The target is competence protein ComN from Bacillales: MSENFNYVEMRDYIEPFLRSKHEEFQLLGIERLSIDDLWDFVLFTIEKKKADKPSRLYQLVNHVMSLSVNDYMNKLRVDMFKGTEIQLTDDLFSSFN

The starting binder is an antibody Fv: VH: QVQLQESGPGLVKPSETLSLTCTVSGFPIGEHSWHWVRQAPGKGLEWLGVIDENGNTYYNTPFTSRLTISVDTSKNQFSLKLSSVTAADTAVYYCARSYGSGLDHWGQGTLVTVSS VL: EIVLTQSPDFQSVTPKEKVTITCRASQSIYIPLHWYQQKPDQSPKLLIKHASSLQSGIPSRFSGSGSGTDFTLTINSLEAEDAATYYCQQTFQKPRTFGQGTKLEIK

The predicted pose of the binder on its target:
Amino acid sequence: MSENFNYVEMRDYIEPFLRSKHEEFQLLGIERLSIDDLWDFVLFTIEKKKADKPSRLYQLVNHVMSLSVNDYMNKLRVDMFKGTEIQLTDDLFSSFN
Amino acid sequence: QVQLQESGPGLVKPSETLSLTCTVSGFPIGEHSWHWVRQAPGKGLEWLGVIDENGNTYYNTPFTSRLTISVDTSKNQFSLKLSSVTAADTAVYYCARSYGSGLDHWGQGTLVTVSS
Amino acid sequence: EIVLTQSPDFQSVTPKEKVTITCRASQSIYIPLHWYQQKPDQSPKLLIKHASSLQSGIPSRFSGSGSGTDFTLTINSLEAEDAATYYCQQTFQKPRTFGQGTKLEIK
Repeated sequence: MSENFNYVEMRDYIEPFLRSKHEEFQLLGIERLSIDDLWDFVLFTIEKKKADKPSRLYQLVNHVMSLSVNDYMNKLRVDMFKGTEIQLTDDLFSSFN
Repeated sequence: QVQLQESGPGLVKPSETLSLTCTVSGFPIGEHSWHWVRQAPGKGLEWLGVIDENGNTYYNTPFTSRLTISVDTSKNQFSLKLSSVTAADTAVYYCARSYGSGLDHWGQGTLVTVSS
Repeated sequence: EIVLTQSPDFQSVTPKEKVTITCRASQSIYIPLHWYQQKPDQSPKLLIKHASSLQSGIPSRFSGSGSGTDFTLTINSLEAEDAATYYCQQTFQKPRTFGQGTKLEIK
């Protein structure tokens, strides 16, 4: 009997990998992204996977470690275009400034 | 176990600077984000701002010109300064830690009254 | 900024009843929506994180659901000690914002 793997609740188990990714982003110039924000970005990117969502811990780790600065910049670009409708987010402007 | 305790003057005169310190015990301050939240008497919670593990600060829009949040890692403390206060700044001030974006630890709160 | 609107503002409730509180976001925020309980003269306490994850030490009668714009906090058999004000909070973007609060009182 296996309960569903709930990746939202697994941050504690993968914290070292998340912190490693955070340091990578910092070194590559994404300096205004906190580790909490990175975690929420991870969850956002998993939501987009639909049927391919992580069902095992190592799959979550692989997902985190495969994220790139370009993936994050693409999300910021999409959010900026949507922001033209009503608003621009402070995080987007903070990341570029 | 993480514990947070606010300290500072309970009475501040209008136009002066409100200054509070949050002392953190049970965990190194440099690994998390630290928030200030306030609550005017009988009102709801208002997020003031945050200082993250990288030292970056973000302030709620009405406070961007008056609010400063800083950290002193040697004392394991972070602080709030709110300049040019008025009676509208009378509130209970809470410090809090975020982990996974939720505010999972809160100080007990300190009432600051702005009055002549 | 993202406005969170809670419903109802106030509810008088009978013990053992099921209570539902809603929080609606002014734009889609996926799941970084958290719920807090604040009893009189106390600090807020985190109940639910990321819409549905129960915080350690919180009774199982509390549950959360929703994603996007519509979120629900449910208390499945209210106890007298659950009389409090409940707040939702979004952390999808800065500034972080709270809902206006929902006060539950015992009939």

The site spans several helices and the E31–S34 loop. In the starting model, CDR-H2 lies along that loop, CDR-H3 and CDR-L3 meet an acidic patch of D36, D37 and D40, and other VL loops cover the hydrophobic L43 and F44. Binder residues are marked VH or VL, unmarked residues belong to the target, and numbering is sequential along each chain. All structures and binding effects here are computed, not measured.

Q: How does a mutant with VL Y30N and VL R96Q fare?

A: It scores below the start, which remains the current lead. VL Q96 gives up the salt bridge to D37, while VL N30 still touches F44 but has no aromatic ring to offer it. Either change could be responsible.

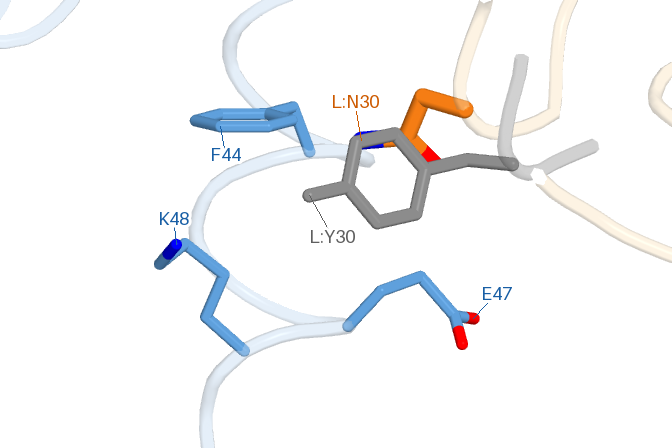
VL Y30N is shown near F44, E47 and K48, with the old side chain gray, the new one orange and target residues blue. Here and below, any dashes link polar atoms that lie close in one sampled model; only those that persist from model to model count as bonds in the text.

Q: What about VH Y58W with VL R96L?

A: The score is about level, and neither is kept. VH W58 still rests on R32 but lacks tyrosine's hydrogen bond to its backbone. VL L96 loses the D37 salt bridge, suggesting that this bridge is dispensable.

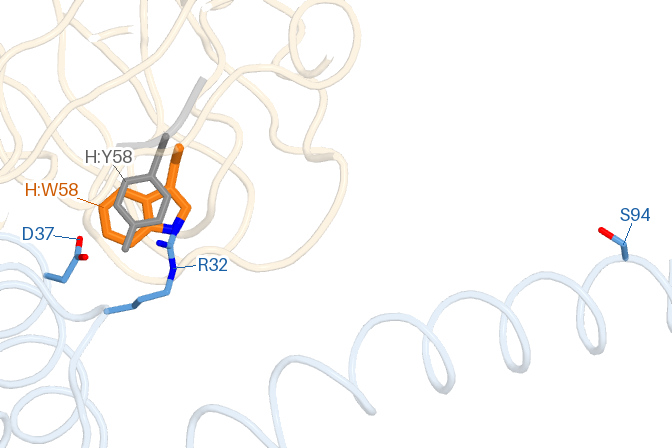
VH Y58W is shown with target R32, D37 and S94.

Q: What follows from VH S33F, VH D52Y, VL Q27I and VL F92I?

A: The mutant ranks far worse, and cannot be placed reliably on the target. VH S33 and VH D52 both lie by S34, so aromatic replacements may crowd the loop. Neither VL position has a stable contact beforehand.

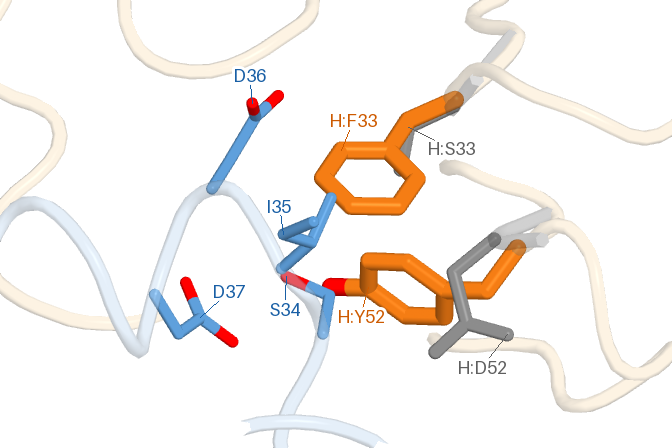
VH S33F and VH D52Y are overlaid on the earlier pose beside S34, I35, D36 and D37.

Q: How do VH D52R, VH N54Q, VH S101M and VL Q93R perform together?

A: The calculation strongly disfavors them and finds no dependable binding arrangement. Methionine removes the VH S101 hydroxyl that bonds to D40, and VH R52 puts a long side chain by S34. Crowding is plausible but unproven.

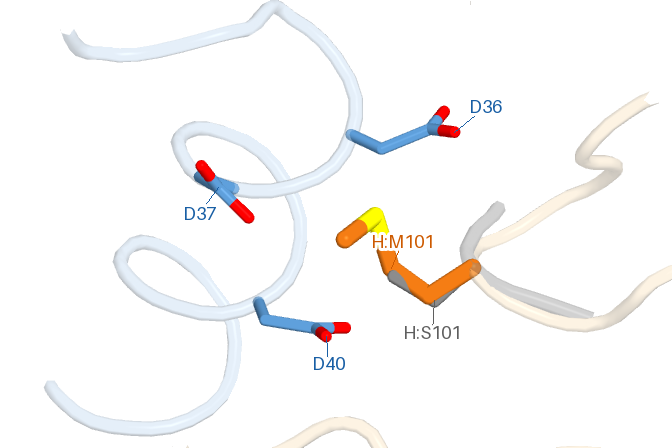
VH S101M is overlaid on the earlier pose near D36, D37 and D40.

Q: What happens with VH H32N, VH Y58L and VH S98R?

A: This mutant scores far below the current lead. It removes the hydroxyls through which VH Y58 bonds to the R32 backbone and VH S98 to D36, and alters VH H32 near R19. Its placement is too uncertain to reveal a cause.

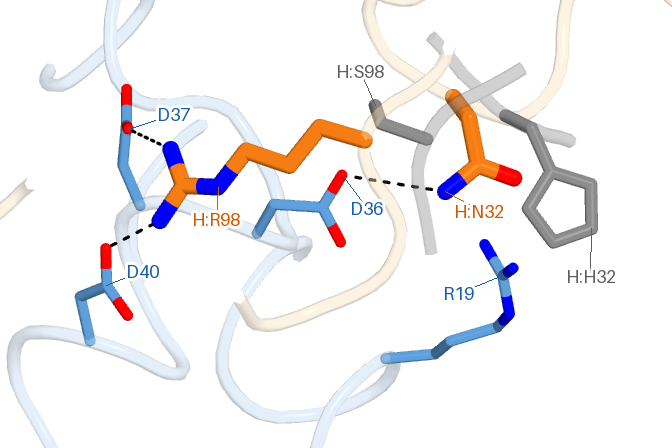
VH S98R and VH H32N appear with R19, D36, D37 and D40.

Q: And if VH Y58L and VH S98R come with VL P32I and VL K94S?

A: The mutant ranks better and becomes the current lead. In a shifted pose, VH R98 trades a hydrogen bond to D36 for packing against it and salt bridges to D37 and D40, a good match for clustered negative charge. VL I32 lies against D40 and L43, where proline only grazed D40.

These gains apparently outweigh the losses: VH L58 leaves R32 for Q87, VL S94 has no bridge to D37, and VH Y99 releases R11 and D12. The contrast with the previous mutant shows how much accompanying mutations matter.

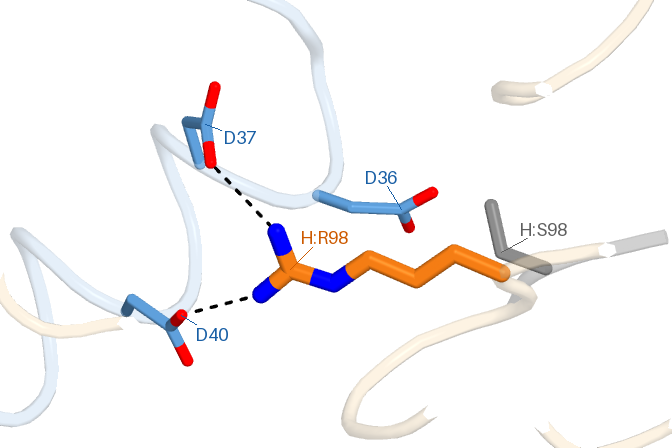
VH S98R is shown beside D36, D37 and D40.

Q: What do the reversions VH L58Y and VH R98S do?

A: They are expected to reduce affinity and are dropped. VH Y58 bonds to the loop backbone again and VH Y99 returns to R11 and D12, but VH S98 offers only a hydrogen bond to D36. Losing arginine's salt bridges is the likely cost, although the reversions are not tested separately.

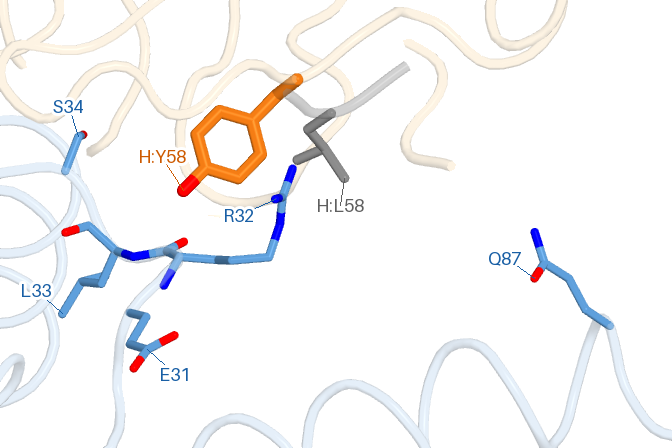
VH L58Y appears with the target's E31–S34 loop and Q87.

Q: How does the pair VH E31K and VH D52N compare?

A: It is superior by the score, and both mutations join the current lead. VH N52 stays against S34 and adds a hydrogen bond to the R32 backbone; its amide can donate a hydrogen where aspartate cannot. VH position 31 has no lasting contact before or after, but removing negative charge may suit this acidic site.

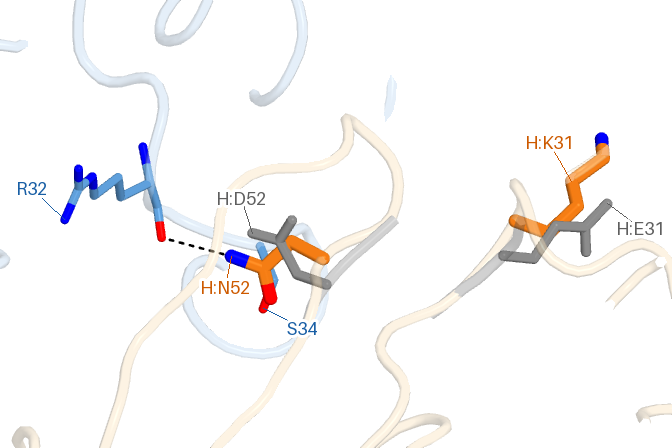
VH D52N and VH E31K are shown with R32 and S34.

Q: What is the effect of VH E53D and VL I32A?

A: Predicted affinity falls sharply. VH E53 lies against S34 and bonds to the I35 backbone, whereas aspartate only brushes them. VL A32 loses isoleucine's contact with D40. Both replacements seem too short.

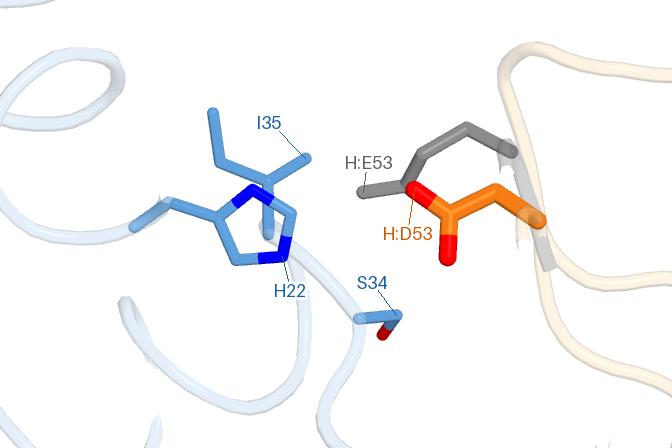
VH E53D is shown near H22, S34 and I35.

Q: Where does VH N52D with VL I29V rank?

A: It ranks worse than the current lead. VH D52 loses the R32 backbone bond and the packing on S34, and may be repelled by nearby target E31. VL position 29 stays out of contact, making the aspartate the likelier cause.

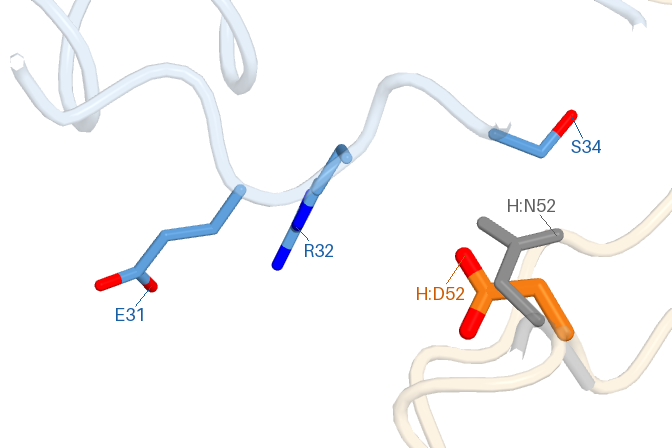
VH N52D appears with target E31, R32 and S34.

Q: What comes of VH R98Y, VH G100D and VL F92Y?

A: The mutant is far inferior by the score, with no trustworthy pose. It removes the positive charge paired with D37 and D40 and adds an acid by D36, so charge mismatch is a reasonable inference. The effect of the hydroxyl on VL Y92, replacing a ring that contacts F44 and K75, is unresolved.

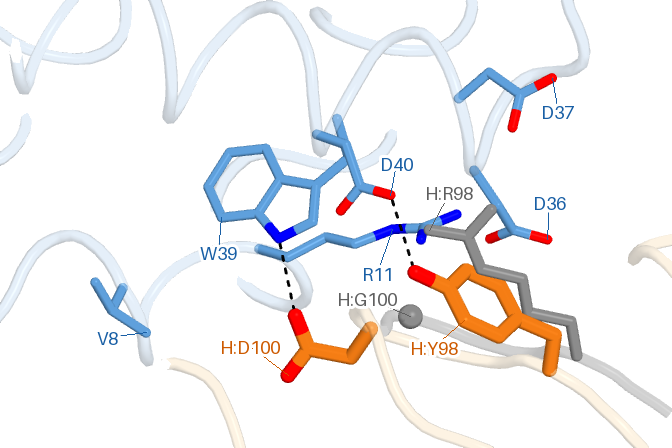
VH R98Y and VH G100D are shown with target residues including D36, D37, W39 and D40.

Q: How about VH N54S, VH S101G and VL I29V?

A: The calculation favors this mutant, which becomes the current lead. VH S54 keeps the hydrogen bond to Q26 but lets go of the target E31 backbone, and VH N52 now bonds to that backbone and to L33's. Serine may let the loops settle together more closely.

VH G101 just reaches D36, where serine had no stable contact, and the VH K31 backbone gains a bond to R19. VL V29 remains off the interface. No single mutation can be credited.

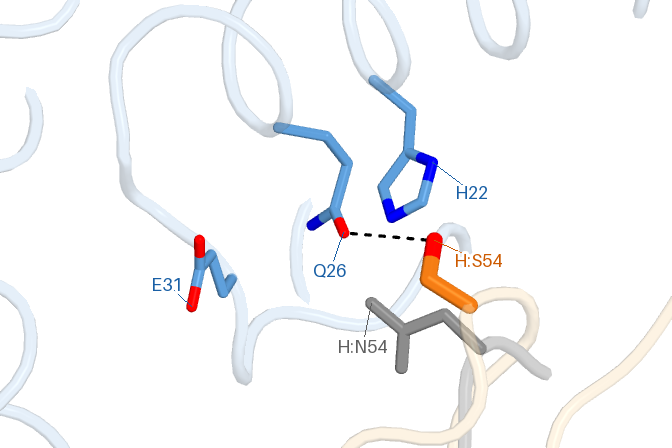
VH N54S is shown near target H22, Q26 and E31.

Q: What results from VH L58H, VH R98K, VL I32K and VL P95T?

A: The mutant scores far below the current lead, and its placement is unreliable. VH K98 keeps the charge but lacks arginine's broad guanidinium group, while VL K32 brings charge beside hydrophobic L43. Either could hurt, as could the mutations at the other positions, which previously have little or no contact.

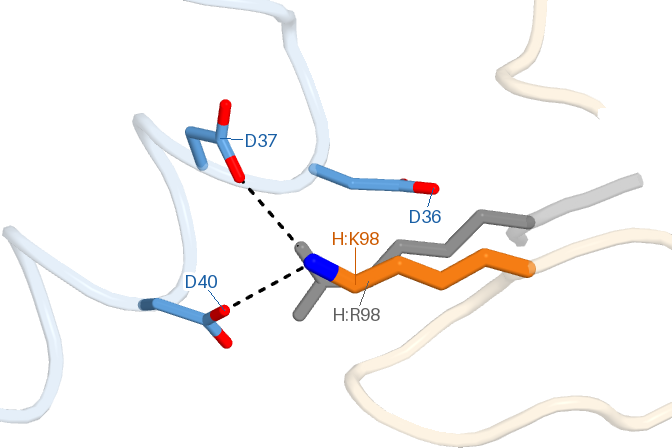
VH R98K appears beside D36, D37 and D40.

Q: How does a mutant carrying VH Y59M, VH Y99W, VH G100R and VL R96S score?

A: It roughly ties the current lead and is not adopted. VH R100 keeps the backbone bond to D36 and adds a salt bridge to D12, while VL S96 loses the bridge to D37. VH W99 rests on R11 and E15 without tyrosine's hydrogen bonds, and VH M59 loses a faint contact with Q87. Gains and losses may cancel.

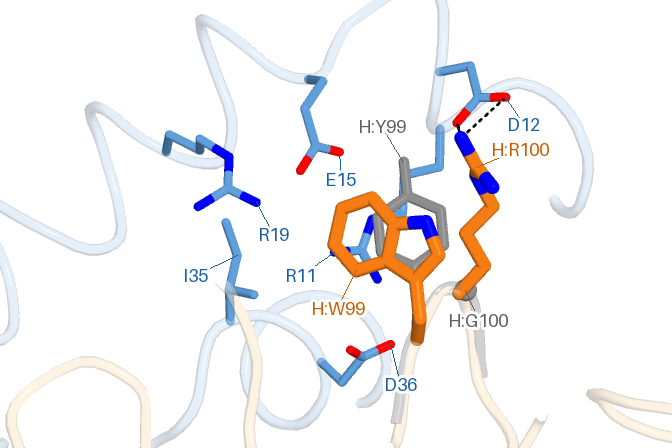
VH Y99W and VH G100R are shown with target residues including R11, D12, E15 and D36.

Q: What do VH N52D, VH E53D and VH R98S do together?

A: They are expected to reduce affinity greatly. VH D52 and VH D53 lose the backbone bonds to target E31, L33 and I35, and VH S98 replaces the salt bridges with a hydrogen bond to D36. A new bridge from VH D53 to R19 evidently does not compensate.

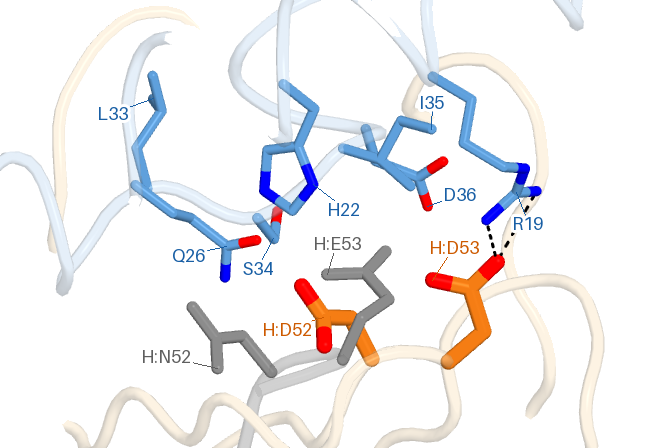
VH N52D and VH E53D appear with target residues including R19, L33, S34 and I35.

Q: What is the verdict on VH G101R with VL Q27Y?

A: The pair is heavily disfavored by the calculation. VL Y27 packs against K82 and G83, where glutamine only skimmed K82. However, VH R101 merely grazes V8 and D12, and VH Y99 loses contacts with R11 and D12. Bulk in place of glycine probably disturbs CDR-H3.

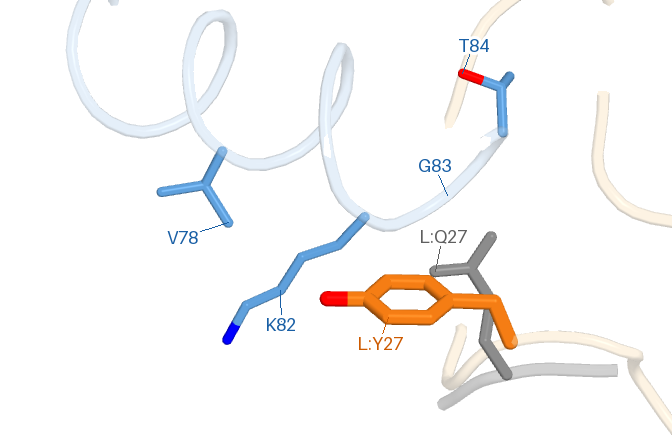
VL Q27Y is shown with V78, K82, G83 and T84.

Q: How do VH E53K, VH Y99T and VL Y30W fare?

A: The mutant ranks far worse, and no convincing complex emerges. It reverses the charge of the residue that bonds to the I35 backbone, removes the ring against R11 and D12, and enlarges the ring against F44 and K48. Their separate effects cannot be told apart.

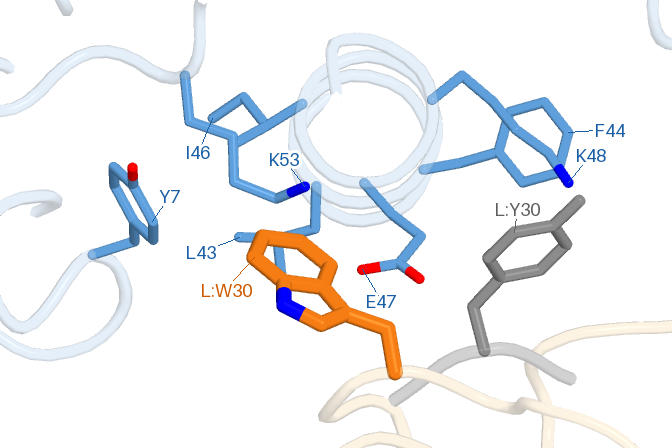
VL Y30W appears with target residues including L43, F44, E47 and K48.

The best design overall, which scores far above the start, is: VH: QVQLQESGPGLVKPSETLSLTCTVSGFPIGKHSWHWVRQAPGKGLEWLGVINESGNTLYNTPFTSRLTISVDTSKNQFSLKLSSVTAADTAVYYCARRYGGGLDHWGQGTLVTVSS VL: EIVLTQSPDFQSVTPKEKVTITCRASQSVYIILHWYQQKPDQSPKLLIKHASSLQSGIPSRFSGSGSGTDFTLTINSLEAEDAATYYCQQTFQSPRTFGQGTKLEIK

It carries E31K, D52N, N54S, Y58L, S98R and S101G in VH, and I29V, P32I and K94S in VL. Its interface is predicted with confidence.

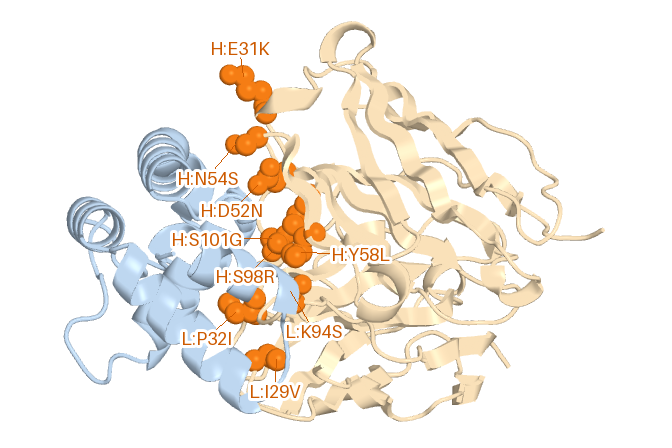
The final complex is shown with the target pale blue, the binder pale orange and side chains that differ from the start as orange spheres.

Against ComN, the predictions favor VH R98 at the acidic D36, D37 and D40 patch, though its benefit depends on the accompanying mutations. Along the E31–S34 loop and I35, they favor well-placed partners for the target backbone: the amides of VH N52 and VH N56, and the full reach of VH E53, with a small polar VH S54 bonding to Q26. Hydrophobic and aromatic side chains complete the modelled interface, with VL Y30, VL I32, VL H50 and VL F92 around L43 and F44, and VH Y99 at R11 and D12. The VL R96 salt bridge appears more expendable.

The predictions argue against aspartate or bulky residues at VH 52, a shorter or positive residue at VH 53, replacing VH R98, an acid at VH 100, large side chains at VH 101, and alanine or lysine at VL 32. Because every mutant combines mutations, each of these preferences remains an inference.